The target was the UPF0102 protein RSal33209_1090.

Target sequence: MRTKIELGKLGENLAADFLERRGFRIVDTNWRCPSGEIDLVAFDGEFLVIAEVKARRSLRYGHPFEAITDAKLRRLRTLAVLWARHHGFFSSPIRIDAVAVLIPQGEEPRLEHLRGLG

Starting minibinder sequence: GLSVDEMVALFEAELAKEFQGVTTEEEAEAKEEQVLDAGFAELGVTDSVVLAQVLDQIDDYVNAFIKELYARQ

Predicted complex (target, then binder):
Amino acid sequence: MRTKIELGKLGENLAADFLERRGFRIVDTNWRCPSGEIDLVAFDGEFLVIAEVKARRSLRYGHPFEAITDAKLRRLRTLAVLWARHHGFFSSPIRIDAVAVLIPQGEEPRLEHLRGLG
Amino acid sequence: GLSVDEMVALFEAELAKEFQGVTTEEEAEAKEEQVLDAGFAELGVTDSVVLAQVLDQIDDYVNAFIKELYARQ
């Protein structure tokens, strides 16, 4: 059985592969600063996309997208601006996405992608 | 009723007690499940949005503990 840390890493890798197959260009992963961290940074055409990844074994405690509050979205947008400034992407429009990765024991992973959270 | 933040604080306090002597990820995950199931049942929480929001914050707490376990090696 996969451990919790292994599940999170697998979920992020699956999300990155999923986005790349949909034409995204992944440019950073697990970026950290004093204000927080970002799971995935990618370009989707002109958009600089910050993707929050939520990996779960089940939906026992609700759907992962229900965990993303307005406060979390504001924090992610702030982190996106900090990332863009740190890496010199001052004019790219920013979009926040989410990817839910459900990895049930004994079943194939299922991914859902929510474009443009706010 | 308790807010999400109040529930998270309550569950983190309980997990801090339950994590005494825990040395493996599997133990930590088992404690997380036990505390969440018992806590949601005692508080009568059934709203999936509340469940998802509490789980998300508790997962962050538990993952931080697990990372500290590995740092001790």

All structures and changes in binding described here were computed, and none was checked by experiment.

The first design carried E25Q, in helix 2 of the binder, and its predicted binding was weaker than that of the start. The glutamate had lain against target T3 and I5, hydrogen bonding to T3 and to the backbone of I5. Glutamine is similar in size but uncharged, so it may have been a poorer hydrogen bond acceptor here. The variant could not be placed reliably on the target, which left its own contacts unknown.

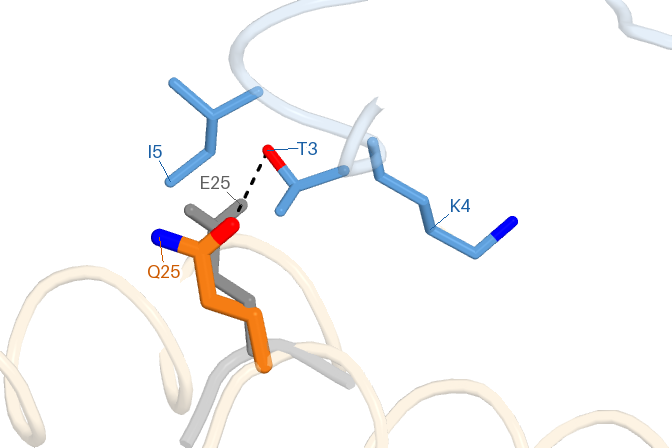
E25Q is shown with target T3, K4 and I5, with the old side chain in gray, the new one in orange and target residues in blue. Dashes in these pictures mark polar contacts in a single prediction; the text goes by what most predictions agree on, which may be fewer bonds.

A52M, in helix 3, was predicted to be deleterious. The alanine had nestled against target G62, E66 and A67, with a hydrogen bond between its backbone and that of target Y61. Methionine kept those neighbors and also reached target H63, but the backbone bond was gone. The longer side chain probably held the main chains apart, a cost that touching more surface did not repay.

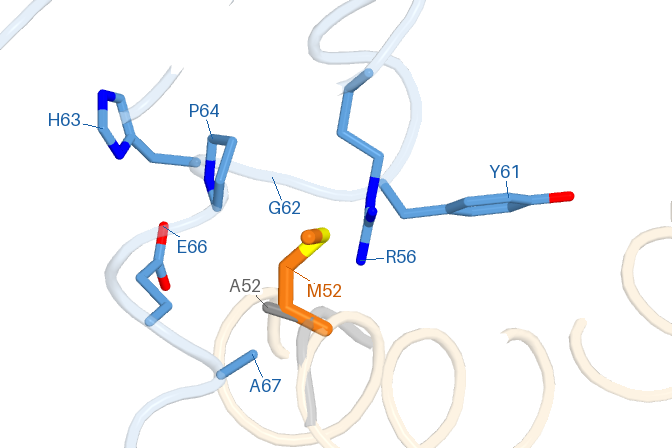
A52M is shown among target R56, Y61, G62, H63, P64, E66 and A67.

With L55P, again made on the starting design, predicted binding was weaker. The leucine had rested on target R56 and Y61, and no dependable arrangement emerged for the proline variant. Proline lacks the backbone amide hydrogen that a helix needs, so it may have distorted helix 3 as well as removing the leucine's packing.

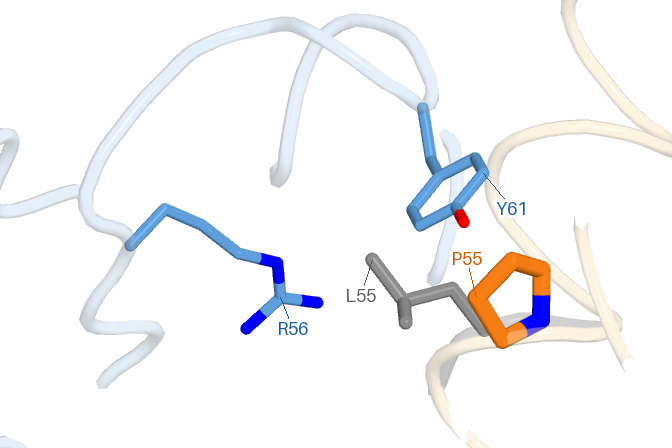
L55P is shown beside target R56 and Y61.

The next design, D37Y in helix 2, also had weaker predicted binding. The aspartate had formed a salt bridge with target R60 and a hydrogen bond to target Y61, whereas tyrosine merely leaned on R60. A short, charged side chain apparently suited this spot better than an aromatic ring.

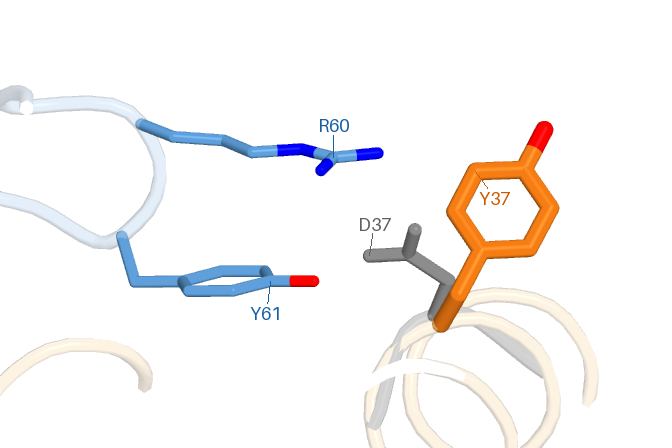
D37Y is shown with target R60 and Y61.

E29W in helix 2 and L51H in helix 3 were made together and were predicted to be neutral. Binder E29 had touched target K4, hydrogen bonded to its backbone and formed a salt bridge with target R57. Tryptophan instead lay against target L7 and R57, while histidine at 51 kept the leucine's contact with target Y61. Elsewhere, binder E33 gained a backbone hydrogen bond to Y61, and binder N63 reached target E6 and the backbone of G8. Binder E25, however, lost its hold on target T3 and the I5 backbone. Gains and losses may have canceled, and the start remained the best design so far.

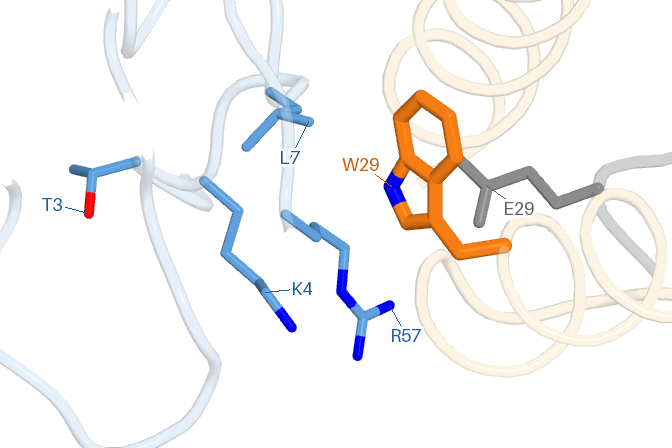
E29W is shown with target T3, K4, L7 and R57.

D56Q, in helix 3, was predicted to be strongly deleterious. The aspartate had formed salt bridges with K54 and R56 in the target's strand region and had touched target A67. The variant's position on the target was uncertain, but a neutral amide cannot form salt bridges, making the lost charge a likely cause.

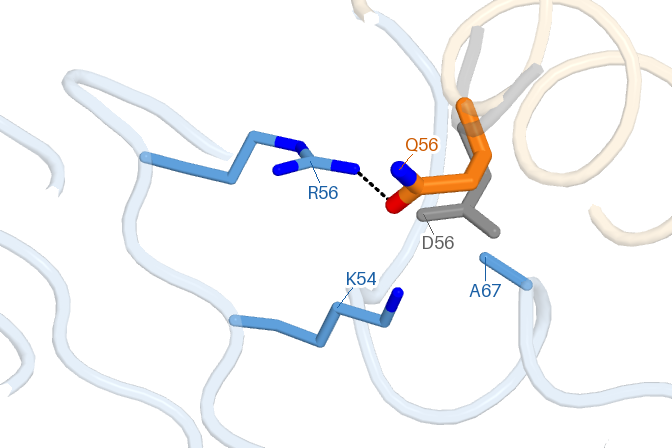
D56Q is shown with target K54, R56 and A67.

Pairing E32L with L36V, both in helix 2, made predicted binding much weaker. Binder E32 had formed a salt bridge with target K4, and binder L36 had pressed against target Y61. No trustworthy model of the new complex was obtained. Leucine removed a charge, while valine is shorter than leucine and less at home in a helix, so either substitution or both could have been responsible.

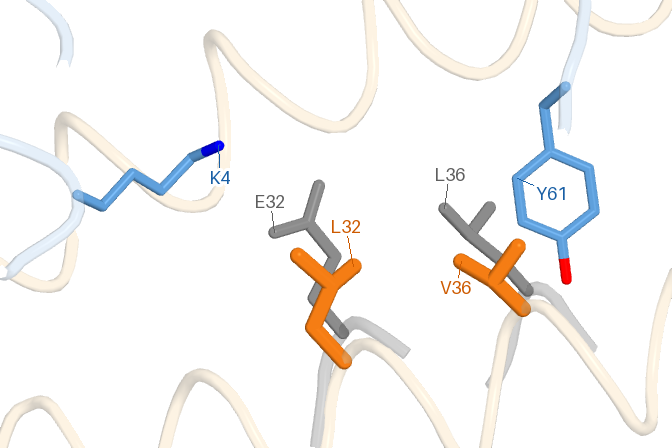
E32L and L36V are shown with target K4 and Y61.

Another helix 2 pair, E29P and L36S, was predicted to be strongly deleterious, and its contacts could not be established. Proline could not reproduce the glutamate's salt bridge with target R57 and may have disturbed the helix. Serine offered little nonpolar surface to target Y61. This pair and the previous one both shrank binder L36, which suggested that its bulk mattered, though neither tested that in isolation.

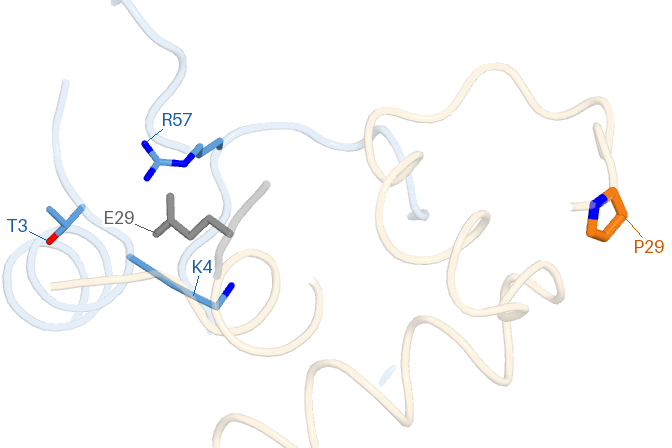
E29P is shown near target T3, K4 and R57, with the variant superimposed on the earlier design's pose.

L55W left predicted binding about the same. Tryptophan retained the leucine's contacts with target R56 and Y61 and extended to target L59 and R60. Meanwhile, binder E33 lost its salt bridge to R60, and binder D59 lost its packing against target K4. There seemed to be room for a large ring, but at the expense of other contacts. The substitution was not kept.

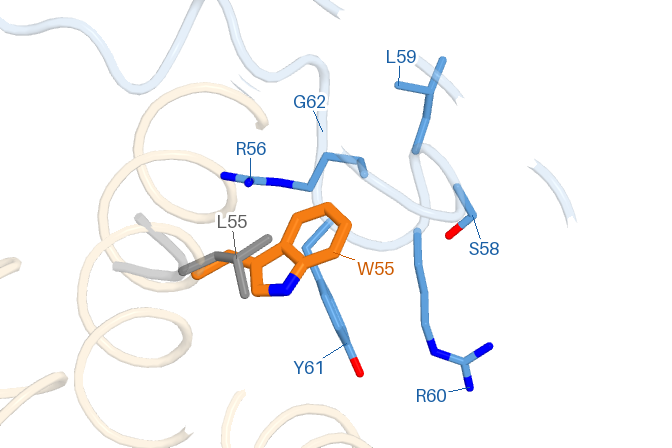
L55W is shown with target R56, S58, L59, R60, Y61 and G62.

At the same position, L55H was predicted to be beneficial, and it replaced the start as the best design so far. Histidine touched target R56 and Y61, just as leucine had. Binder V49 lost its backbone hydrogen bond to target E66, and binder A52 lost contact with target G62, so the contacts did not explain the gain. Possibly a compact, polar ring fitted beside arginine and tyrosine better than leucine or the bulkier tryptophan.

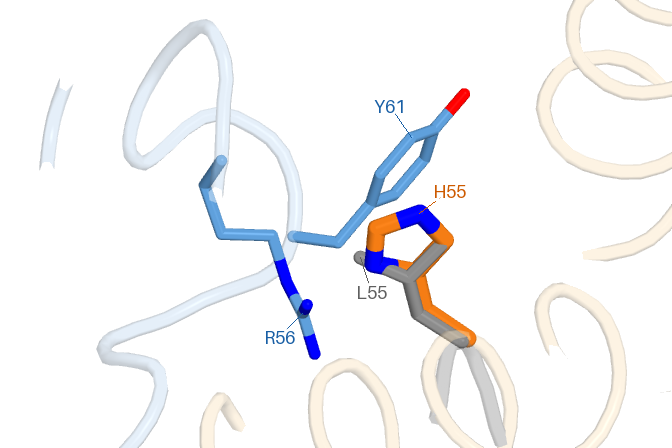
L55H is shown beside target R56 and Y61.

D56Q was then made on the design carrying H55, and predicted binding was weaker. Glutamine stayed against target K54 and A67, but made hydrogen bonds to target K54 and R56 where aspartate had made salt bridges. Binder D59 also lost its salt bridge to R56, although binder V49 regained its backbone bond to target E66. The penalty was smaller than on the starting design, yet both results suggested that neutral hydrogen bonds were no match for a negative charge at this basic patch.

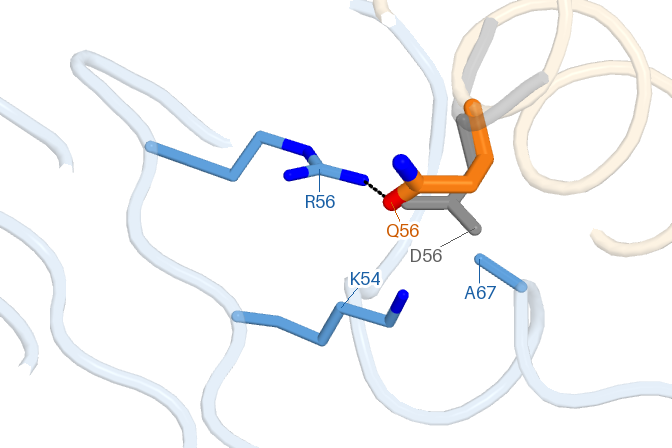
D56Q is shown alongside target K54, R56 and A67.

The combination of A52L and D56W, also built on the H55 design, was predicted to be strongly deleterious. The computation did not settle on a binding arrangement. Leucine may have crowded the close backbone approach to target Y61, as methionine seemed to, and tryptophan removed the charge facing target K54 and R56. Their shares of the loss could not be separated.

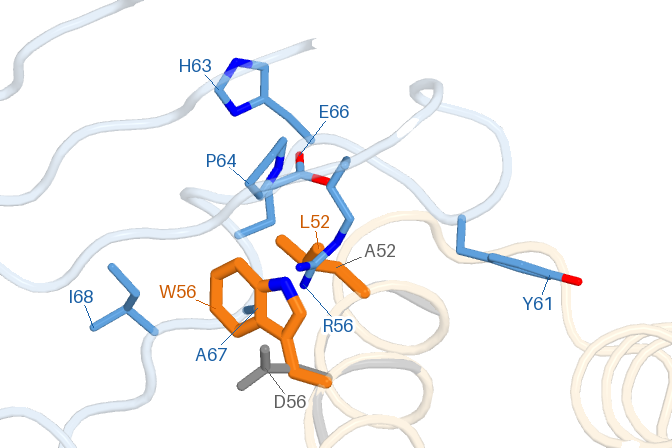
A52L and D56W are shown near target R56, Y61, H63, P64, E66, A67 and I68, with the variant superimposed on the earlier design's pose.

L51K with Y70L, both in helix 3, gave stronger predicted binding, and both joined H55 in the best design so far. Lysine lay against target Y61 as leucine had, a role its long hydrocarbon stem can fill while the charged tip stays in water. Binder position 70 made no lasting contact with the target before or after, and binder E25 lost its hydrogen bond to the backbone of target I5. These contacts offered no clear reason for the gain, and neither substitution could be credited alone.

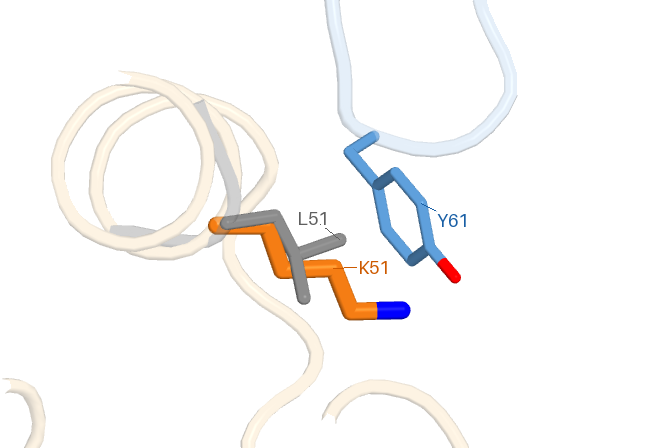
L51K is shown next to target Y61.

Adding E33K in helix 2 and V49A in helix 3 was predicted to be beneficial, and both were carried forward. By this stage binder E33 only grazed target R60 and Y61, so it had little to lose. Lysine settled against R60, despite bringing like charges close together. Alanine at 49 kept the contact with target E66 and restored the backbone hydrogen bond to it, while binder Q53 gained a hydrogen bond to the E66 backbone. The smaller side chain may have let helix 3 sit more snugly, though it was never tested by itself.

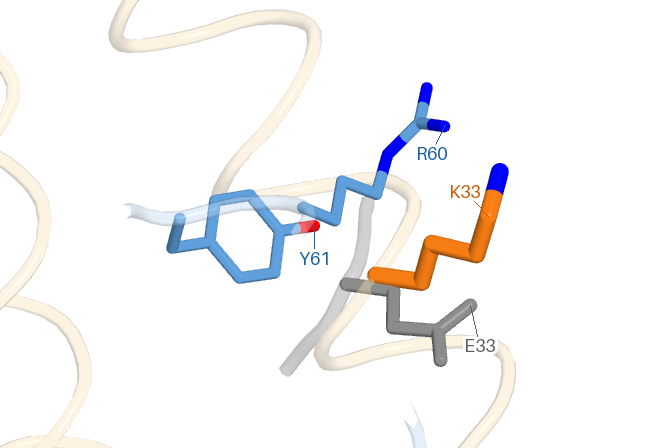
E33K is shown with target R60 and Y61.

When E32Q and L36F were introduced into that design, predicted binding became much weaker, and neither was kept. Glutamine only brushed target K4, where glutamate had formed a salt bridge, and phenylalanine still met target Y61. Binder A52 regained contact with target G62, but binder Q53 lost its bond to the backbone of target E66. The lost charge was a plausible cause, consistent with the earlier pair containing E32L, but both designs also altered binder L36, and a poorly fitting ring could have contributed.

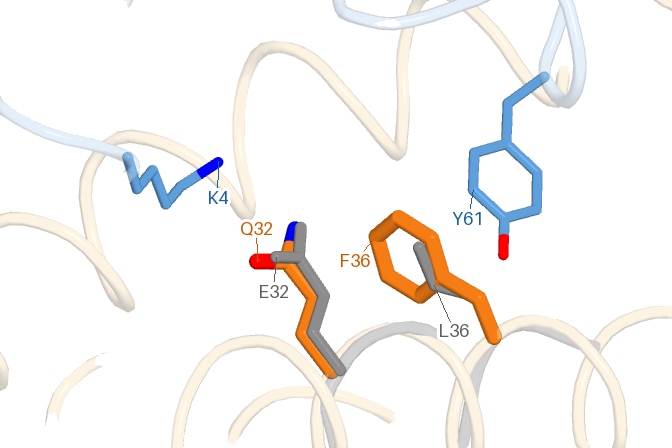
E32Q and L36F are shown with target K4 and Y61.

K33Y was predicted to be neutral relative to the best design so far, so lysine stayed. Tyrosine removed the positive charge near target R60 and lay against both R60 and target Y61. That such different side chains fared alike suggested that binder position 33 was tolerant and did not need a positive charge.

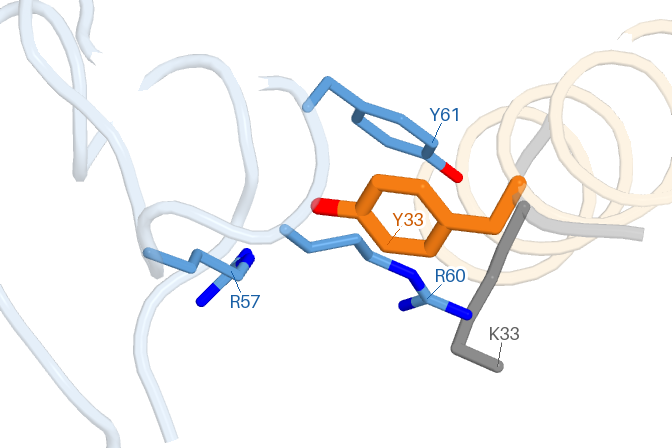
K33Y is shown with target R57, R60 and Y61.

The best design overall carried E33K, V49A, L51K, L55H and Y70L. Its predicted binding was much stronger than that of the start, and its interface was modeled with confidence.

Final sequence: GLSVDEMVALFEAELAKEFQGVTTEEEAEAKEKQVLDAGFAELGVTDSAVKAQVHDQIDDYVNAFIKELLARQ

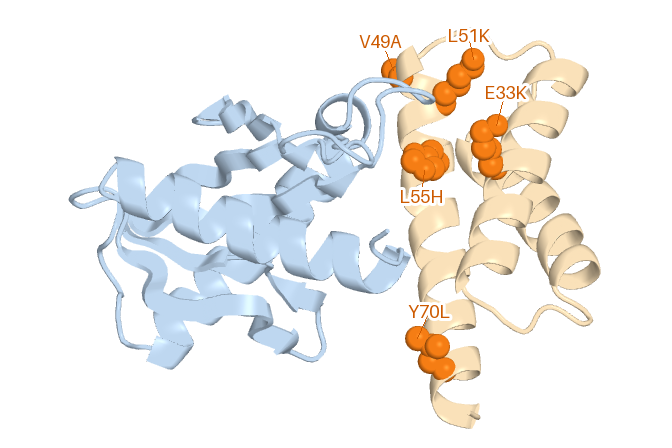
The whole final complex is shown with the target in pale blue, the binder in pale orange and the side chains that differ from the start as orange spheres.

Taken together, the predictions favored acidic binder side chains facing the target's basic ones. The clearest case was binder D56 against target K54 and R56, followed by binder D37 against target R60 and Y61. Glutamate was also preferred to glutamine at binder position 25, beside target T3. Binder E32, paired with target K4, looked important but was changed only alongside L36. Binder E29 and D59 made salt bridges too, although the former was replaced without net cost in one paired design and the latter was never varied.

Around target Y61, the predictions favored keeping leucine at binder position 36, a small alanine at 52 that allowed a backbone hydrogen bond, and histidine at 55. Alanine at 49 and lysine at 51 were supported only as members of pairs, and position 33 accepted lysine or tyrosine. The changes to avoid, by these predictions, were proline within the binding helices, bulk at 52 and loss of the key negative charges. Larger side chains that simply touched more of the target brought no predicted advantage.